# Antibody Fv variants against the chaperone-modulator protein CbpM

Target, CbpM from Pseudomonadota: MIVLDEEEITLADLTRTCRVRTEWVMELVDEGVIEPRSHAGPQWRFSATSIVRIQKAQRLQSDLGVNVPGIALALQLLDRIDNLESRLRAASVRPELHDHDDD

Starting Fv, with heavy (HC) and light (LC) chains each numbered sequentially: VH: EVQLQQSGAELVKPGASVKLSCTASGFTSTLYFIHWVKQRPEQGLEWIGRILPFAGLTKYDPKFQGKATITADTSSNAAYLQLSSLTSEDTAVYFCARYSGNKAYWGQGTLVTVSS VL: DIVLTQSPASLAVSLGQRATISCRASESLYDSGYNYLHWYQQKPGQPPKLLIYRASNLQSGIPTRFSGSGSRTDFTLTINPVEADDVATYYCQQSYNEVYAFGGGTKLEIK

The predicted pose of the binder on its target:
């Protein structure tokens, strides 16, 4: 639902807020951990949700010593686990009130 | 039950300061911006600035630098607009606003009247 | 800073006719497939109400007689057909950069 979160912060605000180096954020972008919303002009912009993802990346690096490729793999695996668990819950619990009641 | 509730009307003297509040309820996301917008009587909308409460990040329209200060308190889900050195030009309705999904949510507005 | 210029400042339209409101931006609002220009309706004593987001997307609950078009610097809000309930002031607003801006507004009246 990328359209639903249109408000963005600059790379400078992101790095200051998360207390990380720009170079490290660029490594996260290169590995697909976070994705900039805009490449127009000199300012890269990110969804505010990137703050949470960078905080997760910091925990993996600080607590476990994984490098950025390892962070990317770990987060991809965690994302897949969340996705699979969500699908499992939906498949296991079907609303008896019918799926058409959603509108 | 998604709403932004603003503080009540203010009648203040020139030169004083005032602090307006905007409290969010019913929202599911904690990563959100609160915007402040000014509207003088019979005039258009003027964007003042915004805050990301989670991080304390603010941005202002340059014409409000030094006039407006936006703060937030995450424990109470509130944002604040402080206006300093009030003049008659500050008499207006002040709105807070937030996006969630593809929707824009607005508070009811707070009238500030600066009267000598 | 990005300046939004709306025209006309006021508009009188007969019921059942088409109303067209223009918004021109001082810089392109286009990035990565989207135009960051939005349209709001405001009636006296009420907060603004979002009609159109990202130039052309109709907000949920808004009648289909409202539509938006345009790209980059030139944007249009169209109301067709105009109904009595549409008497209001209409604003464009950009979210392209972190310093948002509103257009000056267009007051719609019924002839």
């Amino acid at each position: 639902m990328i359209v639903l979160d249109e408000e963005e912060i600059t790379l400078a605000d992101l790095t200051r807020t998360c207390r990380v180096r720009t170079e490290w954020v660029m490594e996260l972008v290169d590995e697909g951990v976070i994705e900039p919303r805009s490449h127009a002009g000199p300012q890269w912009r990110f969804s505010a949700t990137s703050i949470v993802r960078i905080q997760k990346a910091q925990r993996l690096q600080s607590d476990l010593g994984v490098n950025v490729p390892g962070i990317a793999l770990a987060l991809q695996l965690l994302d897949r686990i969340d996705n699979l668990e969500s699908r499992l819950r939906a498949a296991s619990v079907r609303p008896e009130l019918h799926d058409h009641d959603d509108d | 039950e998604v709403q932004l509730q603003q503080s009540g009307a203010e009648l203040v003297k020139p030169g004083a300061s005032v602090k307006l509040s905007c409290t969010a309820s019913g929202f599911t996301s904690t990563l959100y911006f609160i915007h402040w917008v000014k509207q003088r009587p019979e005039q258009g909308l003027e964007w003042i600035g915004r805050i990301l409460p989670f991080a304390g990040l603010t941005k202002y329209d340059p014409k409000f630098q030094g006039k407006a200060t936006i703060t937030a308190d995450t424990s109470s889900n509130a944002a604040y607009l402080q206006l300093s050195s009030l003049t008659s030009e500050d008499t207006a309705v002040y709105f807070c606003a937030r996006y969630s999904g593809n929707k824009a949510y607005w508070g009811q507005g707070t009238l500030v009247t600066v009267s000598s | 800073d990005i300046v939004l210029t709306q025209s006309p400042a006021s508009l009188a339209v007969s019921l059942g006719q088409r109303a067209t409101i223009s918004c021109r931006a001082s810089e392109s609002l286009y990035d990565s497939g989207y135009n960051y220009l939005h349209w709001y309706q405001q009636k006296p004593g009420q907060p603004p109400k979002l009609l159109i987001y990202r130039a052309s997307n109709l907000q949920s609950g808004i009648p289909t007689r409202f539509s938006g078009s345009g790209s980059r610097t030139d944007f249009t809000l169209t109301i067709n057909p105009v109904e009595a309930d549409d008497v209001a002031t209409y604003y464009c607003q950009q979210s392209y950069n972190e310093v948002y801006a509103f257009g000056g507004g267009t007051k719609l009246e019924i002839k």

All structures and binding outcomes here were predicted by computation, and none was measured.

## 1. LC Glu98→Gln

This CDR-L3 replacement left the modelled interaction essentially unchanged, and the starting design remained the reference. LC Glu98 had rested against target Thr10, near the like charge of Asp13. Glutamine removed that charge and hydrogen-bonded to the target's Glu8 backbone, with no net benefit.

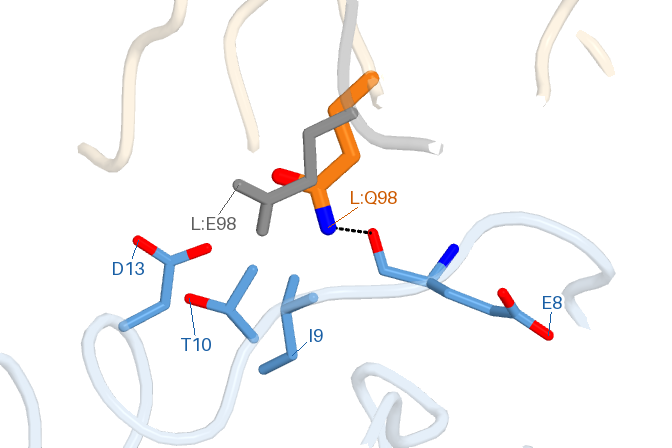
LC Glu98→Gln beside target Glu8, Ile9, Thr10 and Asp13, with the old side chain gray, the new one orange and target residues blue. Each close-up shows one of several predicted models, with close polar atoms joined by dashes; a bond that most other predictions lack is treated as absent in the text.

## 2. HC Leu31→Ile and LC Tyr34→Lys

The modelled interaction got stronger, and this variant became the reference. In CDR-H1, HC Ile31 kept the leucine's contacts with target Thr49 and Val52 and added Ala48. In CDR-L1, LC Lys34 gave up the tyrosine's contact with target Val3. The pose shifted, bringing HC Phe33 onto target Ala48 but breaking the salt bridge from HC Arg50 to target Glu7. Better nonpolar packing on the helix may have outweighed the losses, though neither replacement was tested alone.

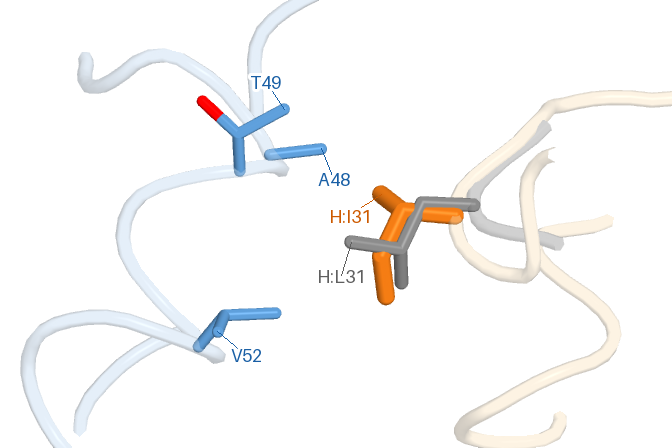
HC Leu31→Ile with target Ala48, Thr49 and Val52.

## 3. HC Gly101→Leu and HC Asn102→Asp

These CDR-H3 replacements weakened the modelled interaction and were dropped. HC Leu101 made a backbone hydrogen bond to target Leu4 that glycine had lacked, and HC Arg50 regained its salt bridge. However, HC Asp102 lost the asparagine's glancing contact with target Leu4 and Asp5, and HC Tyr99 left target Val3. An added carboxylate may have suited this acidic stretch poorly.

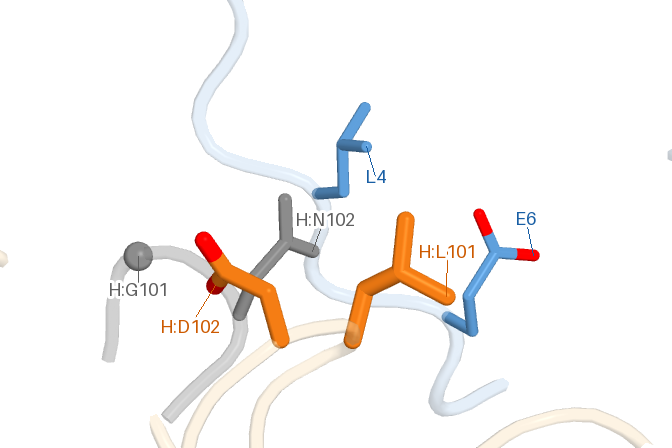
HC Gly101→Leu and Asn102→Asp near target Leu4 and Glu6, with the old binder overlaid on the new pose.

## 4. HC Ser100→Arg and HC Gly101→Leu

With this CDR-H3 pair, the modelled interaction was weaker, so the reference stood. Neither original residue had touched the target consistently. In a shifted pose, HC Arg100 formed a salt bridge with the target's C-terminal Asp103 and HC Leu101 packed against target Leu4, while HC Tyr99 again left target Val3. Both variants carrying HC Leu101 fared worse, hinting that the loop benefited from glycine's flexibility.

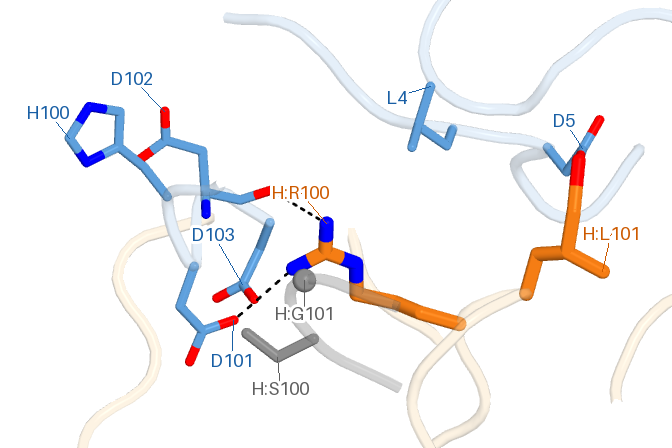
HC Ser100→Arg and Gly101→Leu with target Leu4, Asp5 and His100 to Asp103, the old binder overlaid on the new pose.

## 5. HC Ala55→Val and LC Glu98→Thr

Together these strengthened the modelled interaction and were carried forward. In CDR-H2, the larger HC Val55 reached target Ile51 while keeping the alanine's contact with Thr17. LC Thr98 shed the negative charge near target Asp13 and packed against Ile9, and the salt bridge from HC Arg50 to target Glu7 returned. Since removing the charge had not helped in variant 1, added packing seemed the likelier explanation, although the credit could not be divided.

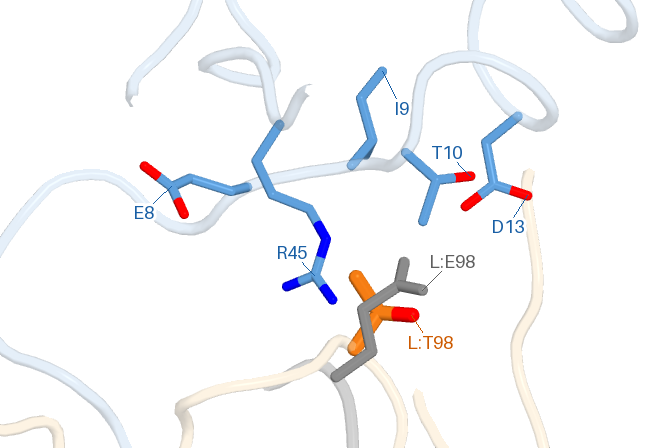
LC Glu98→Thr with target Glu8, Ile9, Thr10, Asp13 and Arg45.

## 6. LC Asp31→Tyr and LC Ser32→His

The modelled interaction became weaker with these CDR-L1 replacements, which were set aside. Both original residues had only grazed target Ser38. LC Tyr31 packed against target Arg37 and Ser38 and hydrogen-bonded to their backbone, while LC His32 brushed the same loop. These richer contacts did not explain the decline.

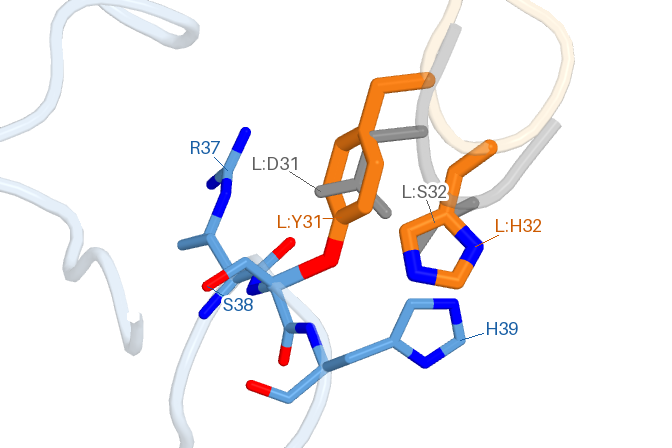
LC Asp31→Tyr and Ser32→His beside target Arg37, Ser38 and His39.

## 7. LC Ser32→Trp

Tryptophan here made the modelled interaction weaker and was not kept. It lay against target Ser38 and His39, where serine had made only a marginal contact. A large ring may have gained too little from this polar loop to offset the cost of accommodating it.

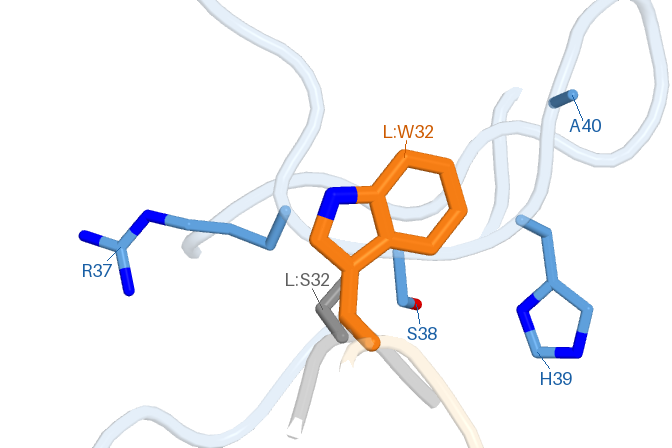
LC Ser32→Trp with target Arg37, Ser38, His39 and Ala40.

## 8. HC Tyr99→Glu and LC Tyr36→Ile

A much weaker modelled interaction followed, and the reference was retained. In CDR-H3, HC Tyr99 had packed against target Leu4, whereas glutamate put a negative charge close to target Glu7. LC position 36, in CDR-L1, made no lasting contact before or after. Repulsion and lost packing were plausible causes, though a structural role for LC Tyr36 could not be excluded.

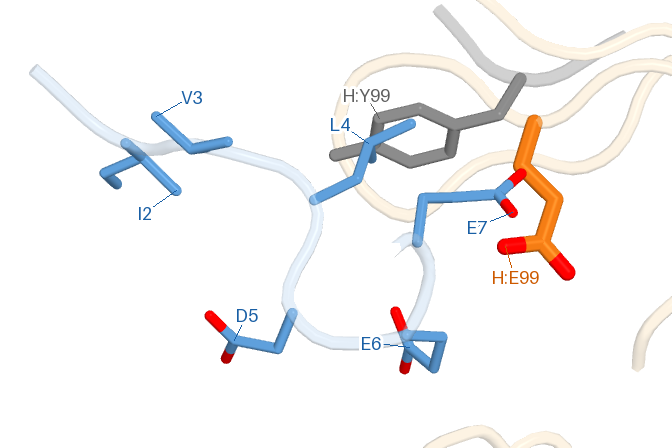
HC Tyr99→Glu beside target Ile2 to Glu7.

## 9. HC Leu52→Phe and HC Leu57→Ala

This CDR-H2 pair made the modelled interaction far weaker and was discarded. HC position 52 moved from target Ala48 to Thr17 and Ile51, and HC Ala57 scarcely reached target Asp13, against which leucine had packed. As the pose shifted, HC Ile31 traded target Ala48 and Thr49 for Leu4 and Ile51, and HC Phe54 left target Ile51. Redistributing bulk apparently disturbed the fit against the helices.

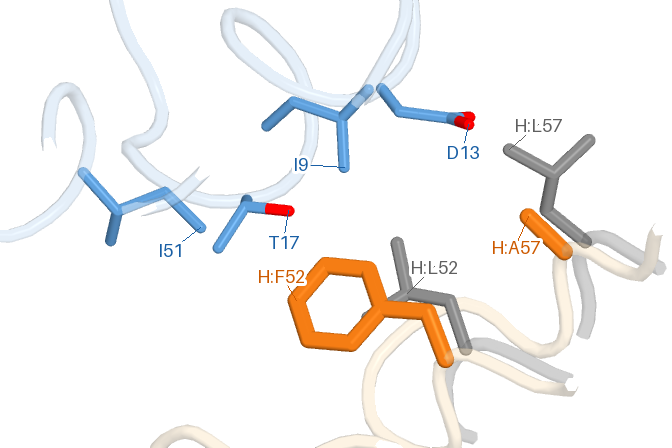
HC Leu52→Phe and Leu57→Ala with target Ile9, Asp13, Thr17 and Ile51, the old binder overlaid on the new pose.

## 10. HC Arg50→Tyr and HC Tyr99→Phe

The modelled interaction weakened sharply, and neither replacement was kept. In CDR-H2, HC Arg50 had formed a salt bridge with target Glu7 and a hydrogen bond to the Glu8 backbone; tyrosine made neither. The pose moved, and HC Phe99 lost the contact with target Leu4 and only skimmed Glu7. Losing the arginine's polar anchoring probably mattered, but was not isolated.

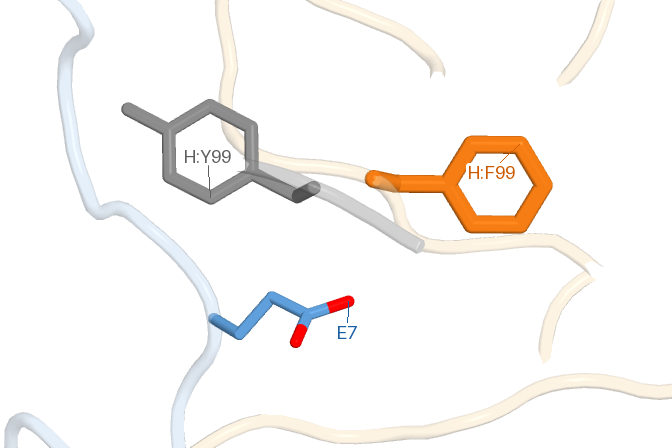
HC Tyr99→Phe near target Glu7, with the old binder overlaid on the new pose.

## 11. HC Phe33→Ala and LC Tyr100→Glu

Here the modelled interaction was far weaker, leaving the reference in place. The complex could not be placed reliably, so the new contacts were unknown. HC Phe33 had spanned target Glu7, Ile9 and Ala48, and LC Tyr100, in CDR-L3, had hydrogen-bonded to target Glu7. Removing the ring and setting an acid where Glu7 had bound could both have contributed.

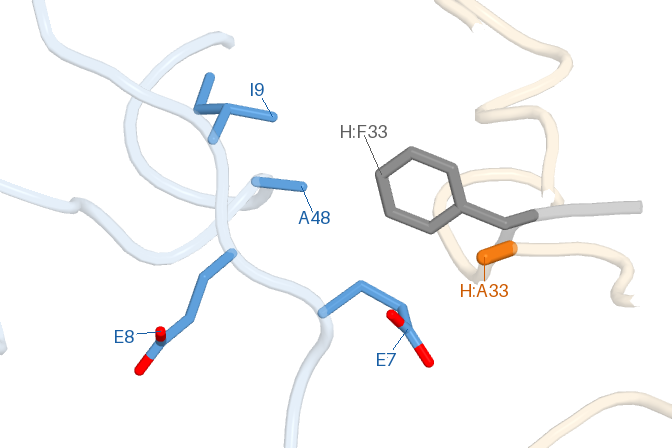
HC Phe33→Ala with target Glu7, Glu8, Ile9 and Ala48.

## 12. HC Phe33→Pro and HC Ala104→Met

These replacements greatly weakened the modelled interaction and were dropped. Again, no dependable pose emerged. HC Ala104, in CDR-H3, had made no stable target contact, while proline could hardly cover the surface that HC Phe33 had. Together with variant 11, this suggested that the ring was central, although neither variant tested it alone.

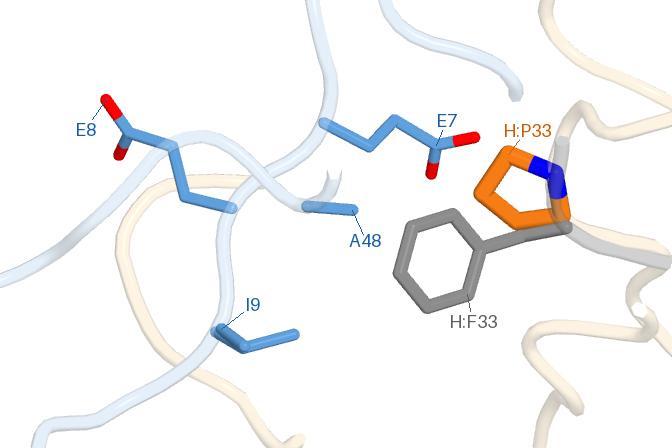
HC Phe33→Pro with target Glu7, Glu8, Ile9 and Ala48, the variant overlaid on the earlier pose.

## 13. LC Tyr100→Phe

The modelled interaction got weaker, and tyrosine was retained. Without the hydroxyl, LC Phe100 lost the hydrogen bond to target Glu7 and made only slight contact with it. Because nothing else was replaced, the result pointed to the value of a hydrogen-bond donor facing this carboxylate.

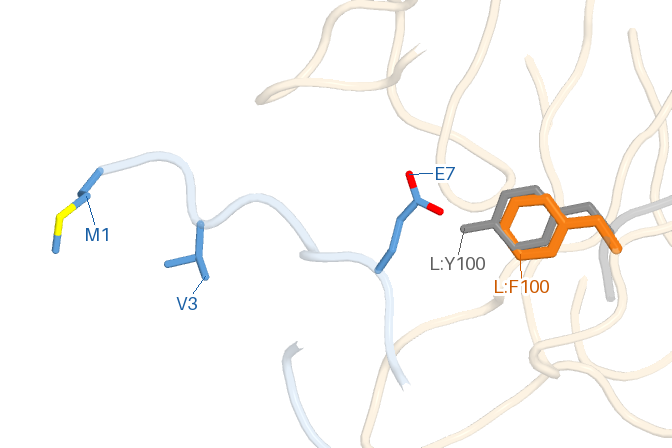
LC Tyr100→Phe with target Met1, Val3 and Glu7.

## 14. HC Lys59→His

This CDR-H2 replacement gave a stronger modelled interaction and entered the reference. The lysine's salt bridge with target Asp13 gave way to a hydrogen bond and packing against the same residue. LC Asn97 also gained a hydrogen bond to target Arg45, while HC Leu52 left target Ala48. A compact ring may have fitted Asp13 better than a long, flexible cation.

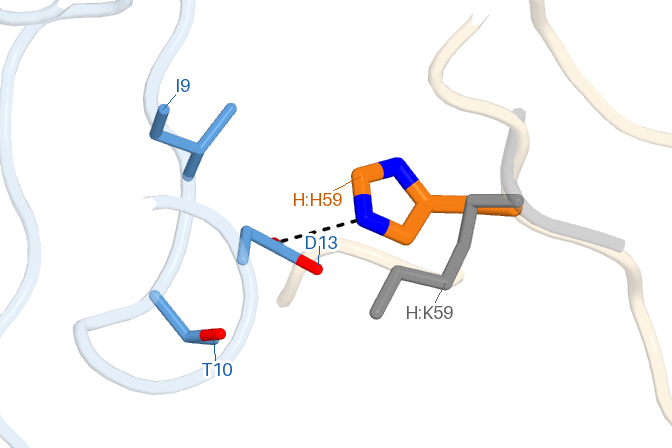
HC Lys59→His with target Ile9, Thr10 and Asp13.

## 15. LC Ser32→Asn and LC Tyr36→Phe

The modelled interaction stayed about the same, as did the reference. LC Asn32 brushed target Arg37, much as serine had brushed Arg37 and Ser38, and LC Phe36 lost a faint contact with target Glu8. These peripheral positions appeared to tolerate conservative changes.

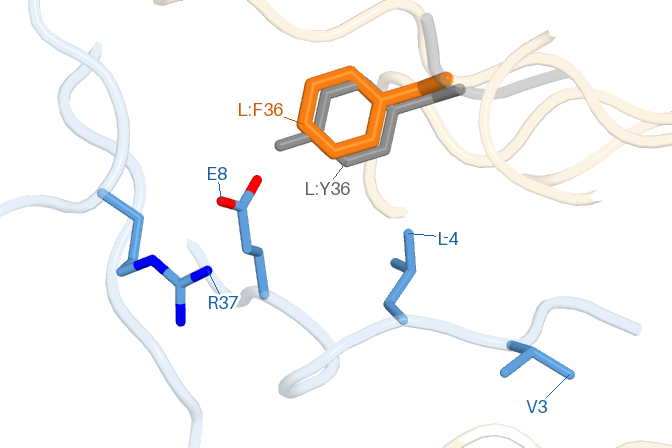
LC Tyr36→Phe with target Val3, Leu4, Glu8 and Arg37.

## Final design and target preferences

Variant 14 was the best design, with a confidently predicted interface and a far stronger modelled interaction than the start. It carried HC Leu31→Ile, Ala55→Val and Lys59→His, with LC Tyr34→Lys and Glu98→Thr.

Final sequence: VH: EVQLQQSGAELVKPGASVKLSCTASGFTSTIYFIHWVKQRPEQGLEWIGRILPFVGLTHYDPKFQGKATITADTSSNAAYLQLSSLTSEDTAVYFCARYSGNKAYWGQGTLVTVSS VL: DIVLTQSPASLAVSLGQRATISCRASESLYDSGKNYLHWYQQKPGQPPKLLIYRASNLQSGIPTRFSGSGSRTDFTLTINPVEADDVATYYCQQSYNTVYAFGGGTKLEIK

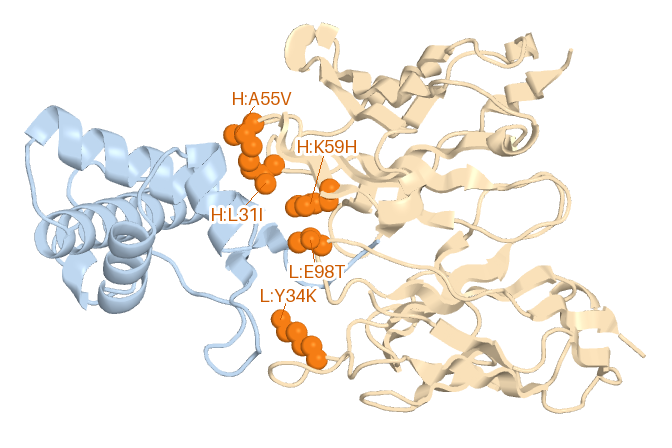
The final complex, with the target pale blue, the binder pale orange and side chains that differ from the start as orange spheres.

The predictions favored surrounding target Glu7 with polar partners: the positive charge of HC Arg50 and hydrogen bonds from HC His35 and LC Tyr100. They also favored aromatic rings at HC Phe33, spanning target Glu7, Ile9 and Ala48, and at HC Tyr99. The helical surface of target Thr17, Ala48, Thr49, Ile51 and Val52 suited nonpolar side chains, supplied by HC Ile31, Phe54 and Val55. At target Asp13, HC His59 was preferred to lysine, with HC Leu57 packed alongside.

The predictions argued against new acids near the target's acidic N-terminal stretch, bulky rings at LC position 32, leucine at HC position 101, and redistributing bulk between HC positions 52 and 57. Extra contacts alone did not reliably strengthen the modelled interaction.